# Substitutions in a minibinder directed at a protein adenylyltransferase

The target was a protein adenylyltransferase, possibly a single domain of the full enzyme. Its site combined helices, strands and loops and presented both nonpolar and charged side chains. The 76-residue minibinder faced this site with its first two helices.

Target sequence: MKTLHEILKILEIHKQELKERFGVLKIGVFGSIARGEETGKSDIDIYVEIDLEKMSFSKYLELIDYLENLLGRKVDLLTRDSVETIRIPYIKEEIKGSIVYV

Starting binder sequence: DKEFEKIQKDLLLLYTEVLTEIEVIAADLGIPLSAKEKARSKVYAILVSASEKRIGVNENILNEVRAVIKELKAAQ

Co-folded model of the target and the binder:
């Protein structure tokens, strides 16, 4: 099981490839792992800011596969644009407030 | 192929929006992790199938996704 620090280190090591291959401008961890409430069975919650001009549905699936291979666990991937569409303010702010950026 | 590019963009927008909606619903209603995971898997299968068949977002796809959301809400 990887800790928050191990996950952030792996993402930092691969940050240039994330940017160049997938257009990832910012990346962070949120949710239970970021809050220290990890149970070892949940997916890893990842937040990204991406260059939509470089992204397609197929490329987005490749990004998810890439992250899952790097981290050895299933990944829940949310984007900045989709988080900003959340209409329940306390949920939006809870997500945004828990992000630990790389 | 401009038609394929539009299909890809529309599938991407739907996917990211629905994944976020699943997260919000699960947080708001206290949905068990297993039900959240099942919903994500079903949405993934629907949209991957559409992409492989070069089928753009249409009412049939939207109805399939809505059924997944209804099932998720019922799992609370």

All structures and changes in binding were computed, and none was checked by experiment. Each round applied one or more substitutions to the current lead, initially the starting design, and was judged against it.

## Helix 1 and the target's helical face

In round 1, introducing Leu12Ile/Asp28Asn greatly weakened predicted binding. On binder helix 1, Leu12 had rested against target Met55, Ser56, Phe57 and Tyr60, while Asp28 had contacted target Ile88 and Ile91 and hydrogen-bonded to Tyr90. The variant could not be placed reliably on the target. Either the altered branching at position 12 or the lost charge at position 28 could have been responsible.

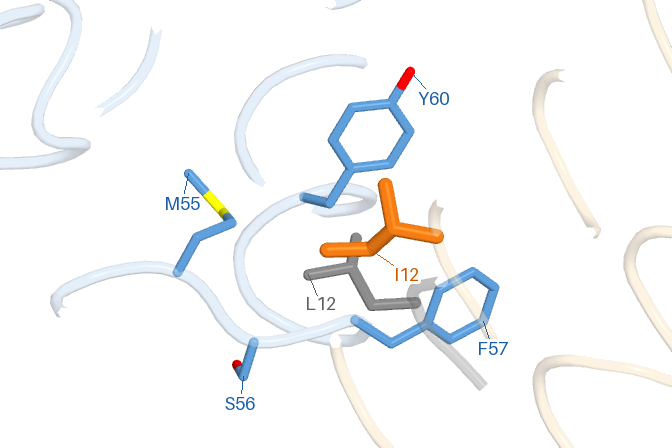
Leu12Ile with target Met55, Ser56, Phe57 and Tyr60, showing the old side chain in gray, the new one in orange and target residues in blue. The close-ups each come from a single predicted structure, whose polar contacts are dashed; the text counts only contacts that most of the models share.

In round 2, the binder with Gln8Arg/Leu12Lys/Leu33Ala was a far weaker predicted hit than the current lead, with no dependable binding mode. Binder Gln8 had hydrogen-bonded to target Phe57 and Ser58, and Leu33, on helix 2, had touched target Ser42. A charged lysine in the largely nonpolar setting of Leu12 was one plausible cost among the three changes.

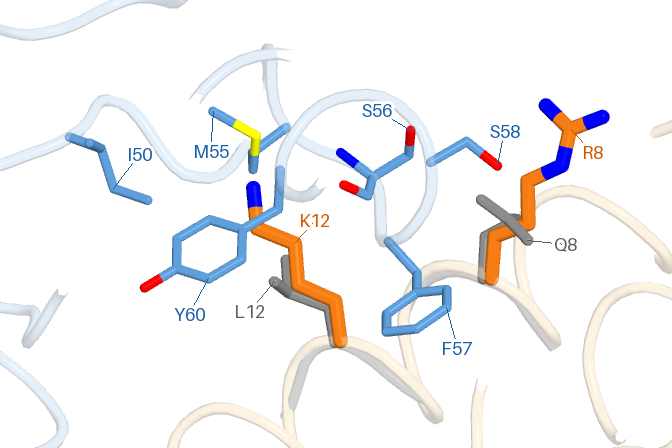
Gln8Arg and Leu12Lys, overlaid on the earlier design's pose, with target Met55, Phe57, Ser58 and Tyr60.

In round 3, Leu12Ala was predicted to make a much looser binder. The model again failed to settle on an arrangement for the complex. Because this substitution stood alone, it suggested that a methyl group was too small to fill the space beside target Met55, Phe57 and Tyr60.

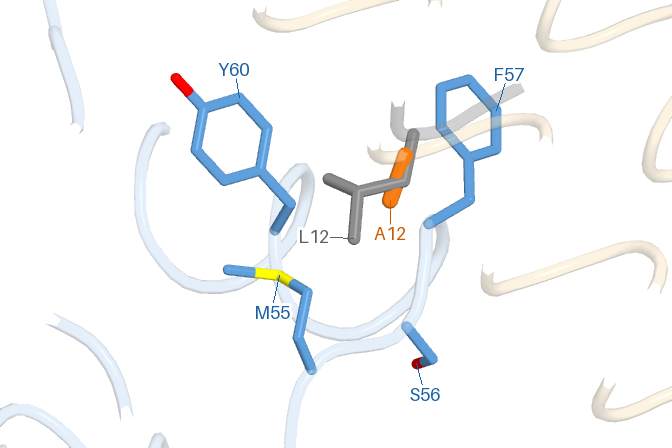
Leu12Ala with target Met55, Ser56, Phe57 and Tyr60.

In round 4, the computed effect of Thr20Ala was strongly detrimental. Thr20, on binder helix 1, had hydrogen-bonded to target Ser82 and lain against Ile86, whereas alanine kept only packing with Ser82. Other contacts shifted, including a new salt bridge from binder Glu21 to target Arg87 and lost packing between binder Tyr15 and target Leu61. Threonine's hydroxyl and methyl groups probably suited this mixed polar and nonpolar spot.

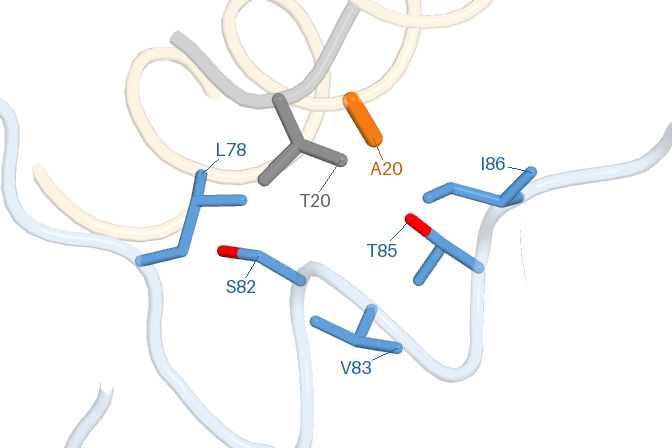
Thr20Ala with target Leu78, Ser82, Val83, Thr85 and Ile86.

## The target's Asp43 loop and the flanking surfaces

In round 5, predicted affinity increased following Glu37Arg. Glu37, on binder helix 2, had held a negative charge close to target Asp43. Arginine formed a salt bridge with that aspartate and a hydrogen bond to the backbone of target Lys41. Turning repulsion into attraction apparently outweighed the loss of a backbone hydrogen bond between binder Gln8 and target Phe57. This variant became the current lead.

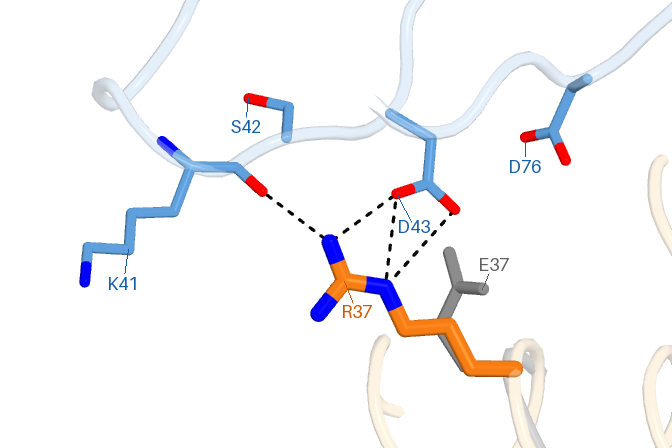
Glu37Arg with target Lys41, Ser42, Asp43 and Asp76.

When Glu17Phe/Leu47Phe was introduced in round 6, modelled binding was essentially unchanged. On helix 1, Glu17 had only grazed target Ser82, and its replacement lay against target Thr85. On helix 2, Phe47 preserved the contact with target Phe57, although binder Val48 lost its own. The added aromatic bulk brought no evident net benefit and was not retained.

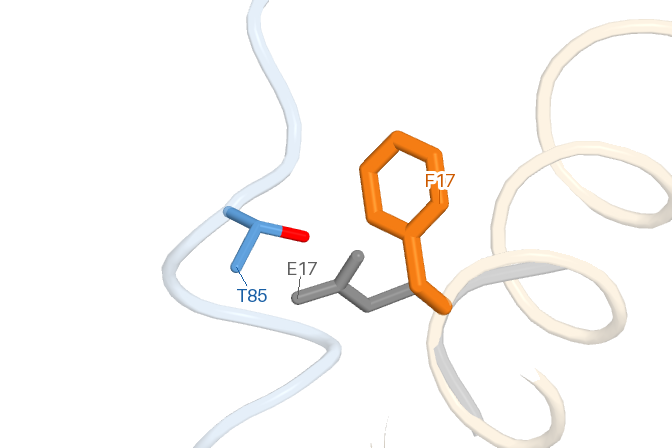
Glu17Phe with target Thr85.

In round 7, the binder with Lys9Asp/Tyr15Thr/Thr20Val, all on helix 1, was a much weaker predicted hit. Position 9 lost a hydrogen bond to the backbone of target Glu53. Tyr15 had spanned target Phe57, Tyr60, Leu61 and Ile64, but threonine reached only the first two. Val20 contacted target Leu78, Ser82 and Ile86 but had no hydroxyl to offer Ser82. Reduced aromatic coverage and lost hydrogen bonds may both have contributed.

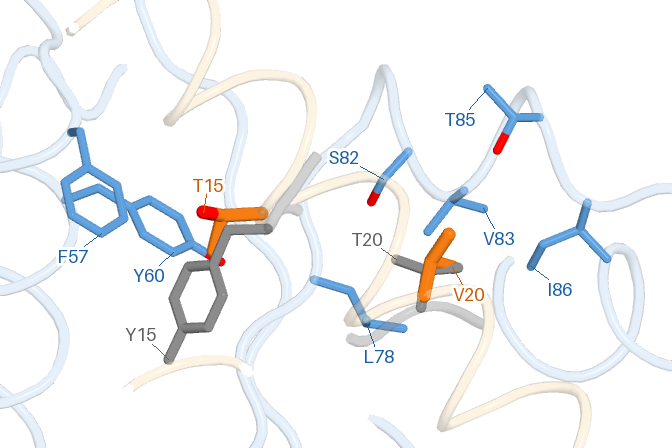
Thr20Val and Tyr15Thr with target Phe57, Tyr60, Leu78, Ser82 and Ile86.

In round 8, Leu33Arg was predicted to make the binder neither tighter nor looser. In the current lead, Leu33 only brushed the target loop from Lys41 to Asp43, and arginine likewise just grazed Ser42. Binder Arg37 lost its hydrogen bond to target Lys41, and binder Arg40 its salt bridge to target Asp43. The added charge found no steady partner, and leucine was kept.

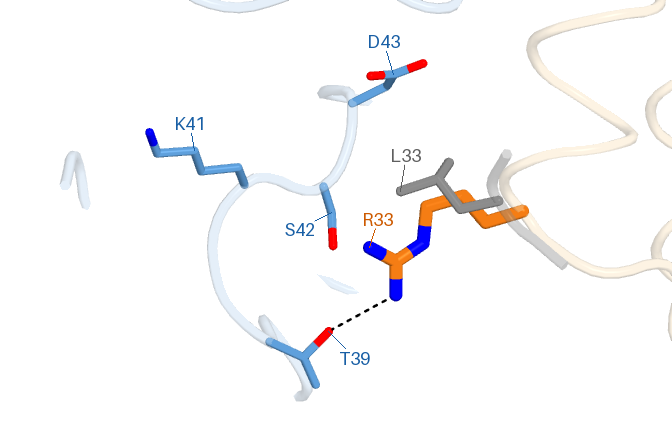
Leu33Arg with target Thr39, Lys41, Ser42 and Asp43.

In round 9, computed affinity decreased sharply following Tyr15Gln/Glu17Asp/Arg37Gln, and no reliable complex emerged. The variant gave up both the aromatic ring of Tyr15 and the charge that paired Arg37 with target Asp43. These losses seemed likelier causes than shortening the peripheral Glu17, although the effects were not separated.

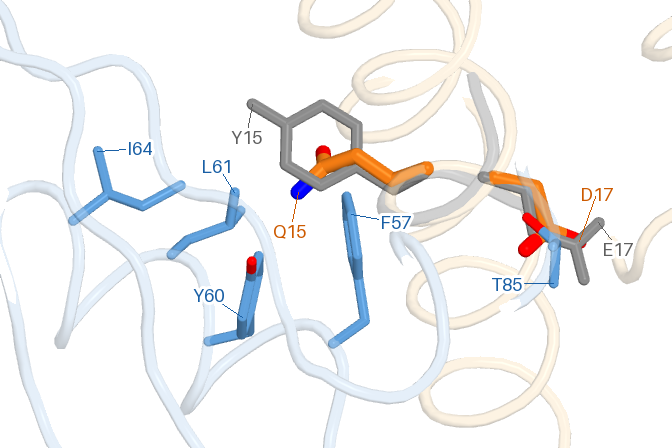
Tyr15Gln and Glu17Asp, overlaid on the earlier design's pose, with target Phe57, Tyr60, Leu61, Ile64 and Thr85.

Introducing Lys9Val in round 10 left predicted binding about the same, and the current lead stood. Binder Lys9 had hydrogen-bonded to the backbone of target Glu53, whereas valine made no persistent contact. That bond appeared dispensable, as is common where water can replace a polar partner.

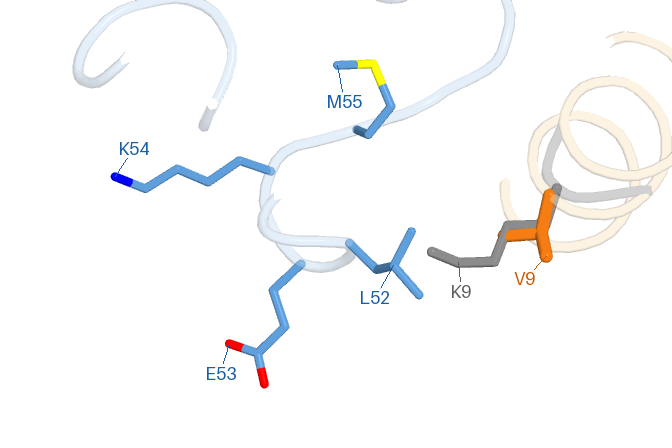
Lys9Val with target Leu52, Glu53, Lys54 and Met55.

## The target's strands around Asp45 and Asp76

In round 11, the predicted effect of Arg40Thr/Tyr44Thr was favorable. On binder helix 2, Arg40 had formed salt bridges with target Asp43 and Asp76, and Tyr44 had leaned on target Leu61. Thr40 made no lasting contact, and Thr44 scarcely reached Leu61. Binder Thr20 gained packing with target Leu78, while binder Arg37 lost its bond to target Lys41. These changes, mostly losses, did not explain the improvement. Both substitutions entered the current lead.

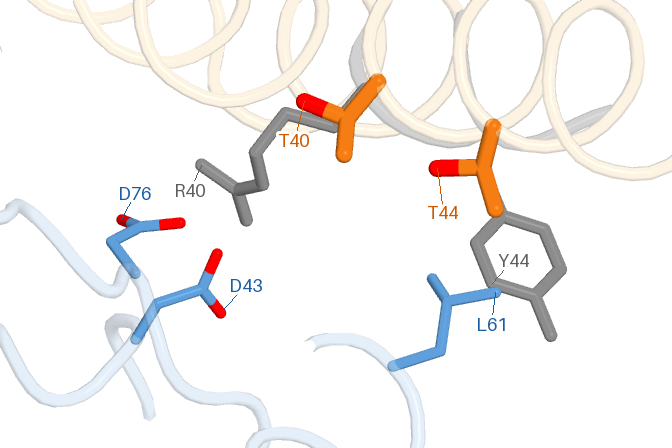
Arg40Thr and Tyr44Thr with target Asp43, Leu61 and Asp76.

In round 12, modelled affinity increased following Glu17Ser/Glu23His/Thr40Arg. Glu23, on binder helix 1, had touched target Leu78 but placed its negative charge near target Asp45 and Asp76. Histidine hydrogen-bonded to Asp76 and fitted against it, Phe30 and Leu78. The restored binder Arg40 paired with target Asp43, and Ser17 stayed marginal. Binder Tyr15 also gained contact with target Ile64, and binder Arg37 with target Lys41 and Lys74. Better charge complementarity was a reasonable explanation, though no single substitution could be credited. All three were carried forward.

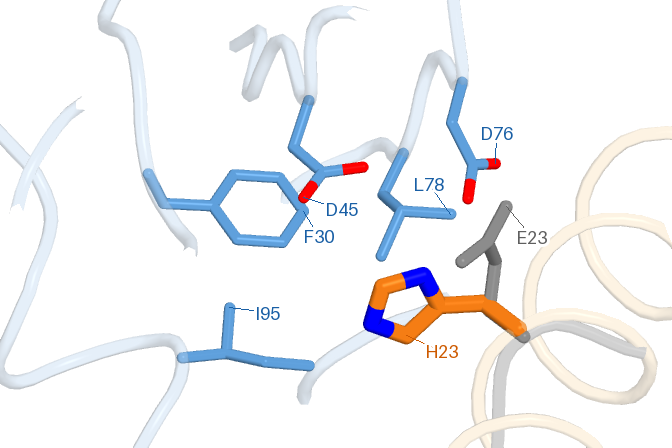
Glu23His with target Phe30, Asp45, Asp76, Leu78 and Ile95.

## The surface from target Phe57 to Ser82

Introducing Lys9Met in round 13 left computed binding essentially unchanged, and lysine was retained. In the current lead, Lys9 hydrogen-bonded to the backbones of target Leu52 and Met55, which methionine merely skimmed. As with valine, losing the lysine's polar contacts seemed to cost little.

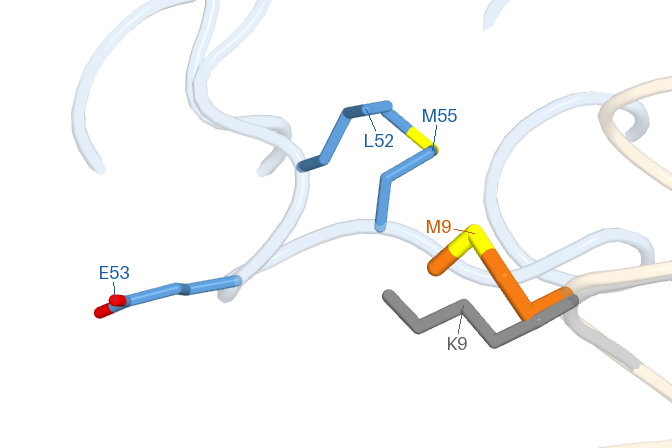
Lys9Met with target Leu52, Glu53 and Met55.

In round 14, the binder with Leu47Glu was a predicted hit comparable to the current lead, which it did not replace. Both side chains contacted target Phe57 from helix 2. Glutamate's methylene groups may have supplied enough packing while its carboxylate remained in solvent.

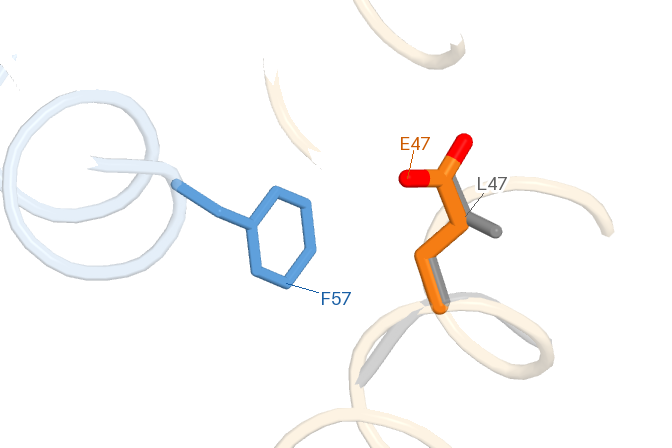
Leu47Glu with target Phe57.

In round 15, Leu11Phe/Thr16Ser/Leu19Val gave a binder expected to be neither tighter nor looser. Along helix 1, Phe11 kept the contact with target Phe57, while Ser16 only grazed target Tyr60 and Thr79, against which threonine had packed. Position 19 made glancing contacts with the target strand from Asp76 to Leu78 in both designs. These positions appeared tolerant, unless opposing effects cancelled, and the substitutions were not adopted.

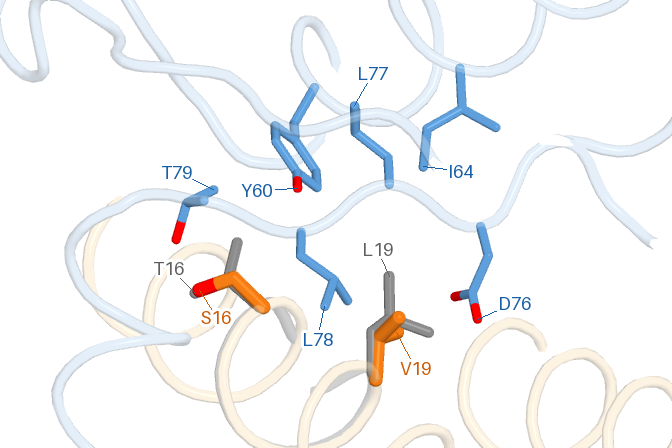
Thr16Ser and Leu19Val with target Tyr60, Ile64, Asp76, Leu77, Leu78 and Thr79.

In round 16, the computed effect of Leu12Ser/Tyr15Glu/Thr20His was severely detrimental, and the binder sat differently on the target. Ser12 now met target Ser82 and Ile86, Glu15 paired with target Arg87, and His20 lay against target Leu52 and Met55. Replacing the side chains that had engaged the target's Phe57 and Ser82 regions probably undid the original arrangement, and the new contacts did not compensate.

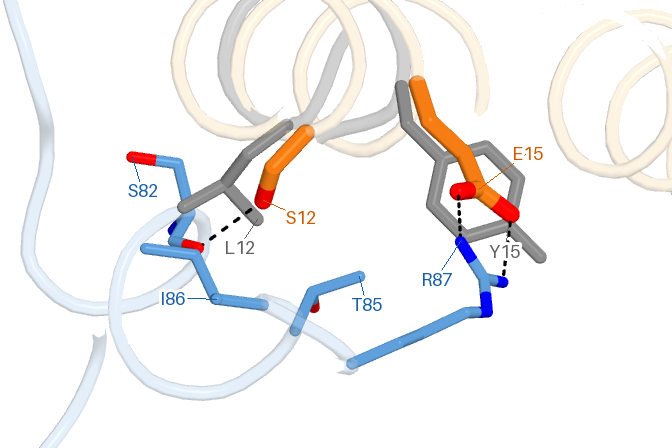
Leu12Ser and Tyr15Glu, with the old binder overlaid on the new pose, beside target Ser82, Thr85, Ile86 and Arg87.

In round 17, predicted affinity fell steeply following Leu19Pro/His23Asn/Lys36Glu, and the binder's placement became uncertain. Proline probably disrupted helix 1, and asparagine lacked the ring that had met target Phe30, Asp76 and Leu78. On helix 2, Lys36 had formed a salt bridge with target Asp76, which glutamate would tend to repel. Any of the three could have contributed.

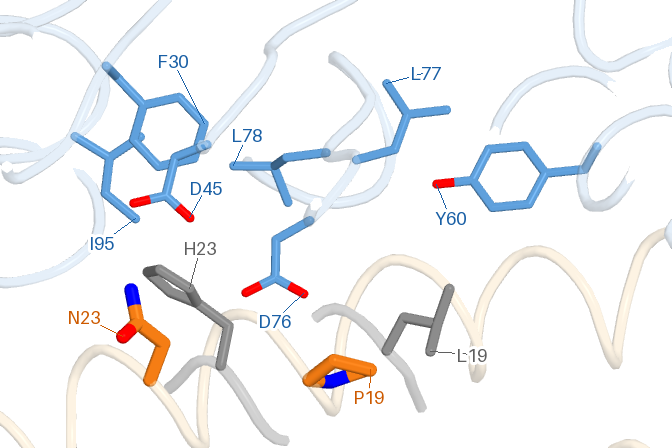
His23Asn and Leu19Pro with target Phe30, Asp45, Tyr60, Asp76 and Leu78.

When Leu12Phe was introduced in round 18, modelled binding was essentially unchanged. Phenylalanine kept leucine's contacts with target Met55, Ser56, Phe57 and Tyr60 and extended to Leu52, while binder Gln8 regained its backbone-to-backbone bond with target Phe57. Together with the alanine result, this suggested that position 12 needed nonpolar bulk but gained little beyond leucine, which was kept.

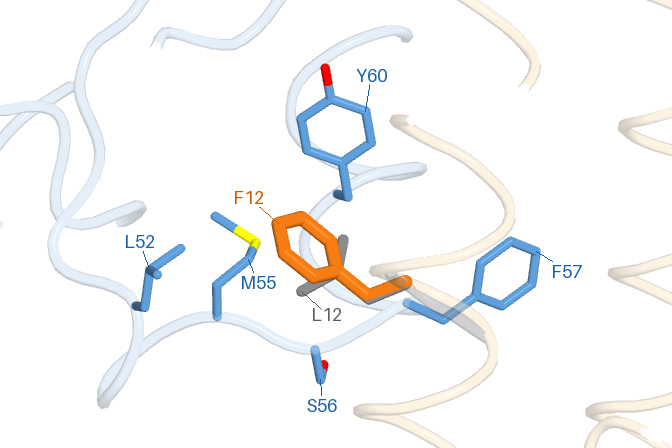
Leu12Phe with target Leu52, Met55, Ser56, Phe57 and Tyr60.

## The interface as a whole

The best design was the round 12 variant, which differed from the start by Glu17Ser/Glu23His/Glu37Arg/Tyr44Thr, position 40 having returned to arginine. It was predicted to bind far better than the starting design, and its interface was modelled with confidence.

Final binder sequence: DKEFEKIQKDLLLLYTSVLTEIHVIAADLGIPLSAKRKARSKVTAILVSASEKRIGVNENILNEVRAVIKELKAAQ

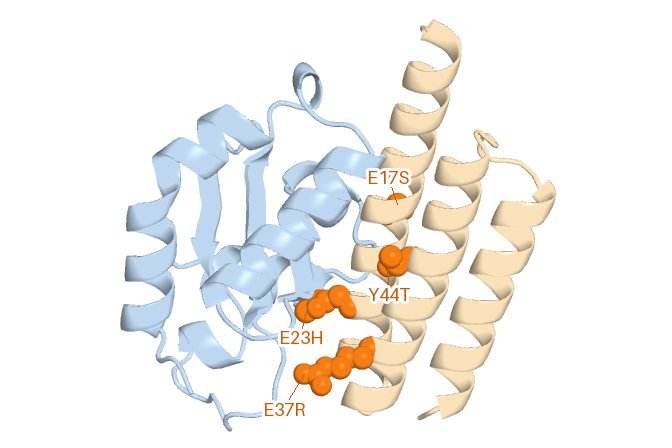
The whole final complex, with the target in pale blue, the binder in pale orange and side chains that differ from the start as orange spheres.

The predictions favored a binder whose first helix covered the target's Phe57 and Tyr60 patch, with leucine or phenylalanine at position 12. Tyr15 lay across the same patch and Gln8 hydrogen-bonded at its edge, although both were changed only in combinations. Further along, position 20 favored threonine, which could both hydrogen-bond to target Ser82 and pack against Ile86. Binder Val24 and Asp28 extended the interface to target Ile88 and Ile91.

Opposite target Asp43, Asp45 and Asp76, the predictions favored positive or neutral hydrogen-bonding side chains. Arg37 had the clearest support, and it was accompanied in the best binder by His23, Lys36 and Arg40, although an earlier lead had improved without Arg40. Binder positions 9, 17, 33 and 47 tolerated varied chemistry, and position 44 did not require an aromatic ring. The computed results argued against alanine at position 12 or 20 and against acidic residues facing the target's aspartates. Less directly, they disfavored small polar or charged replacements at positions 12 and 15, and proline within helix 1.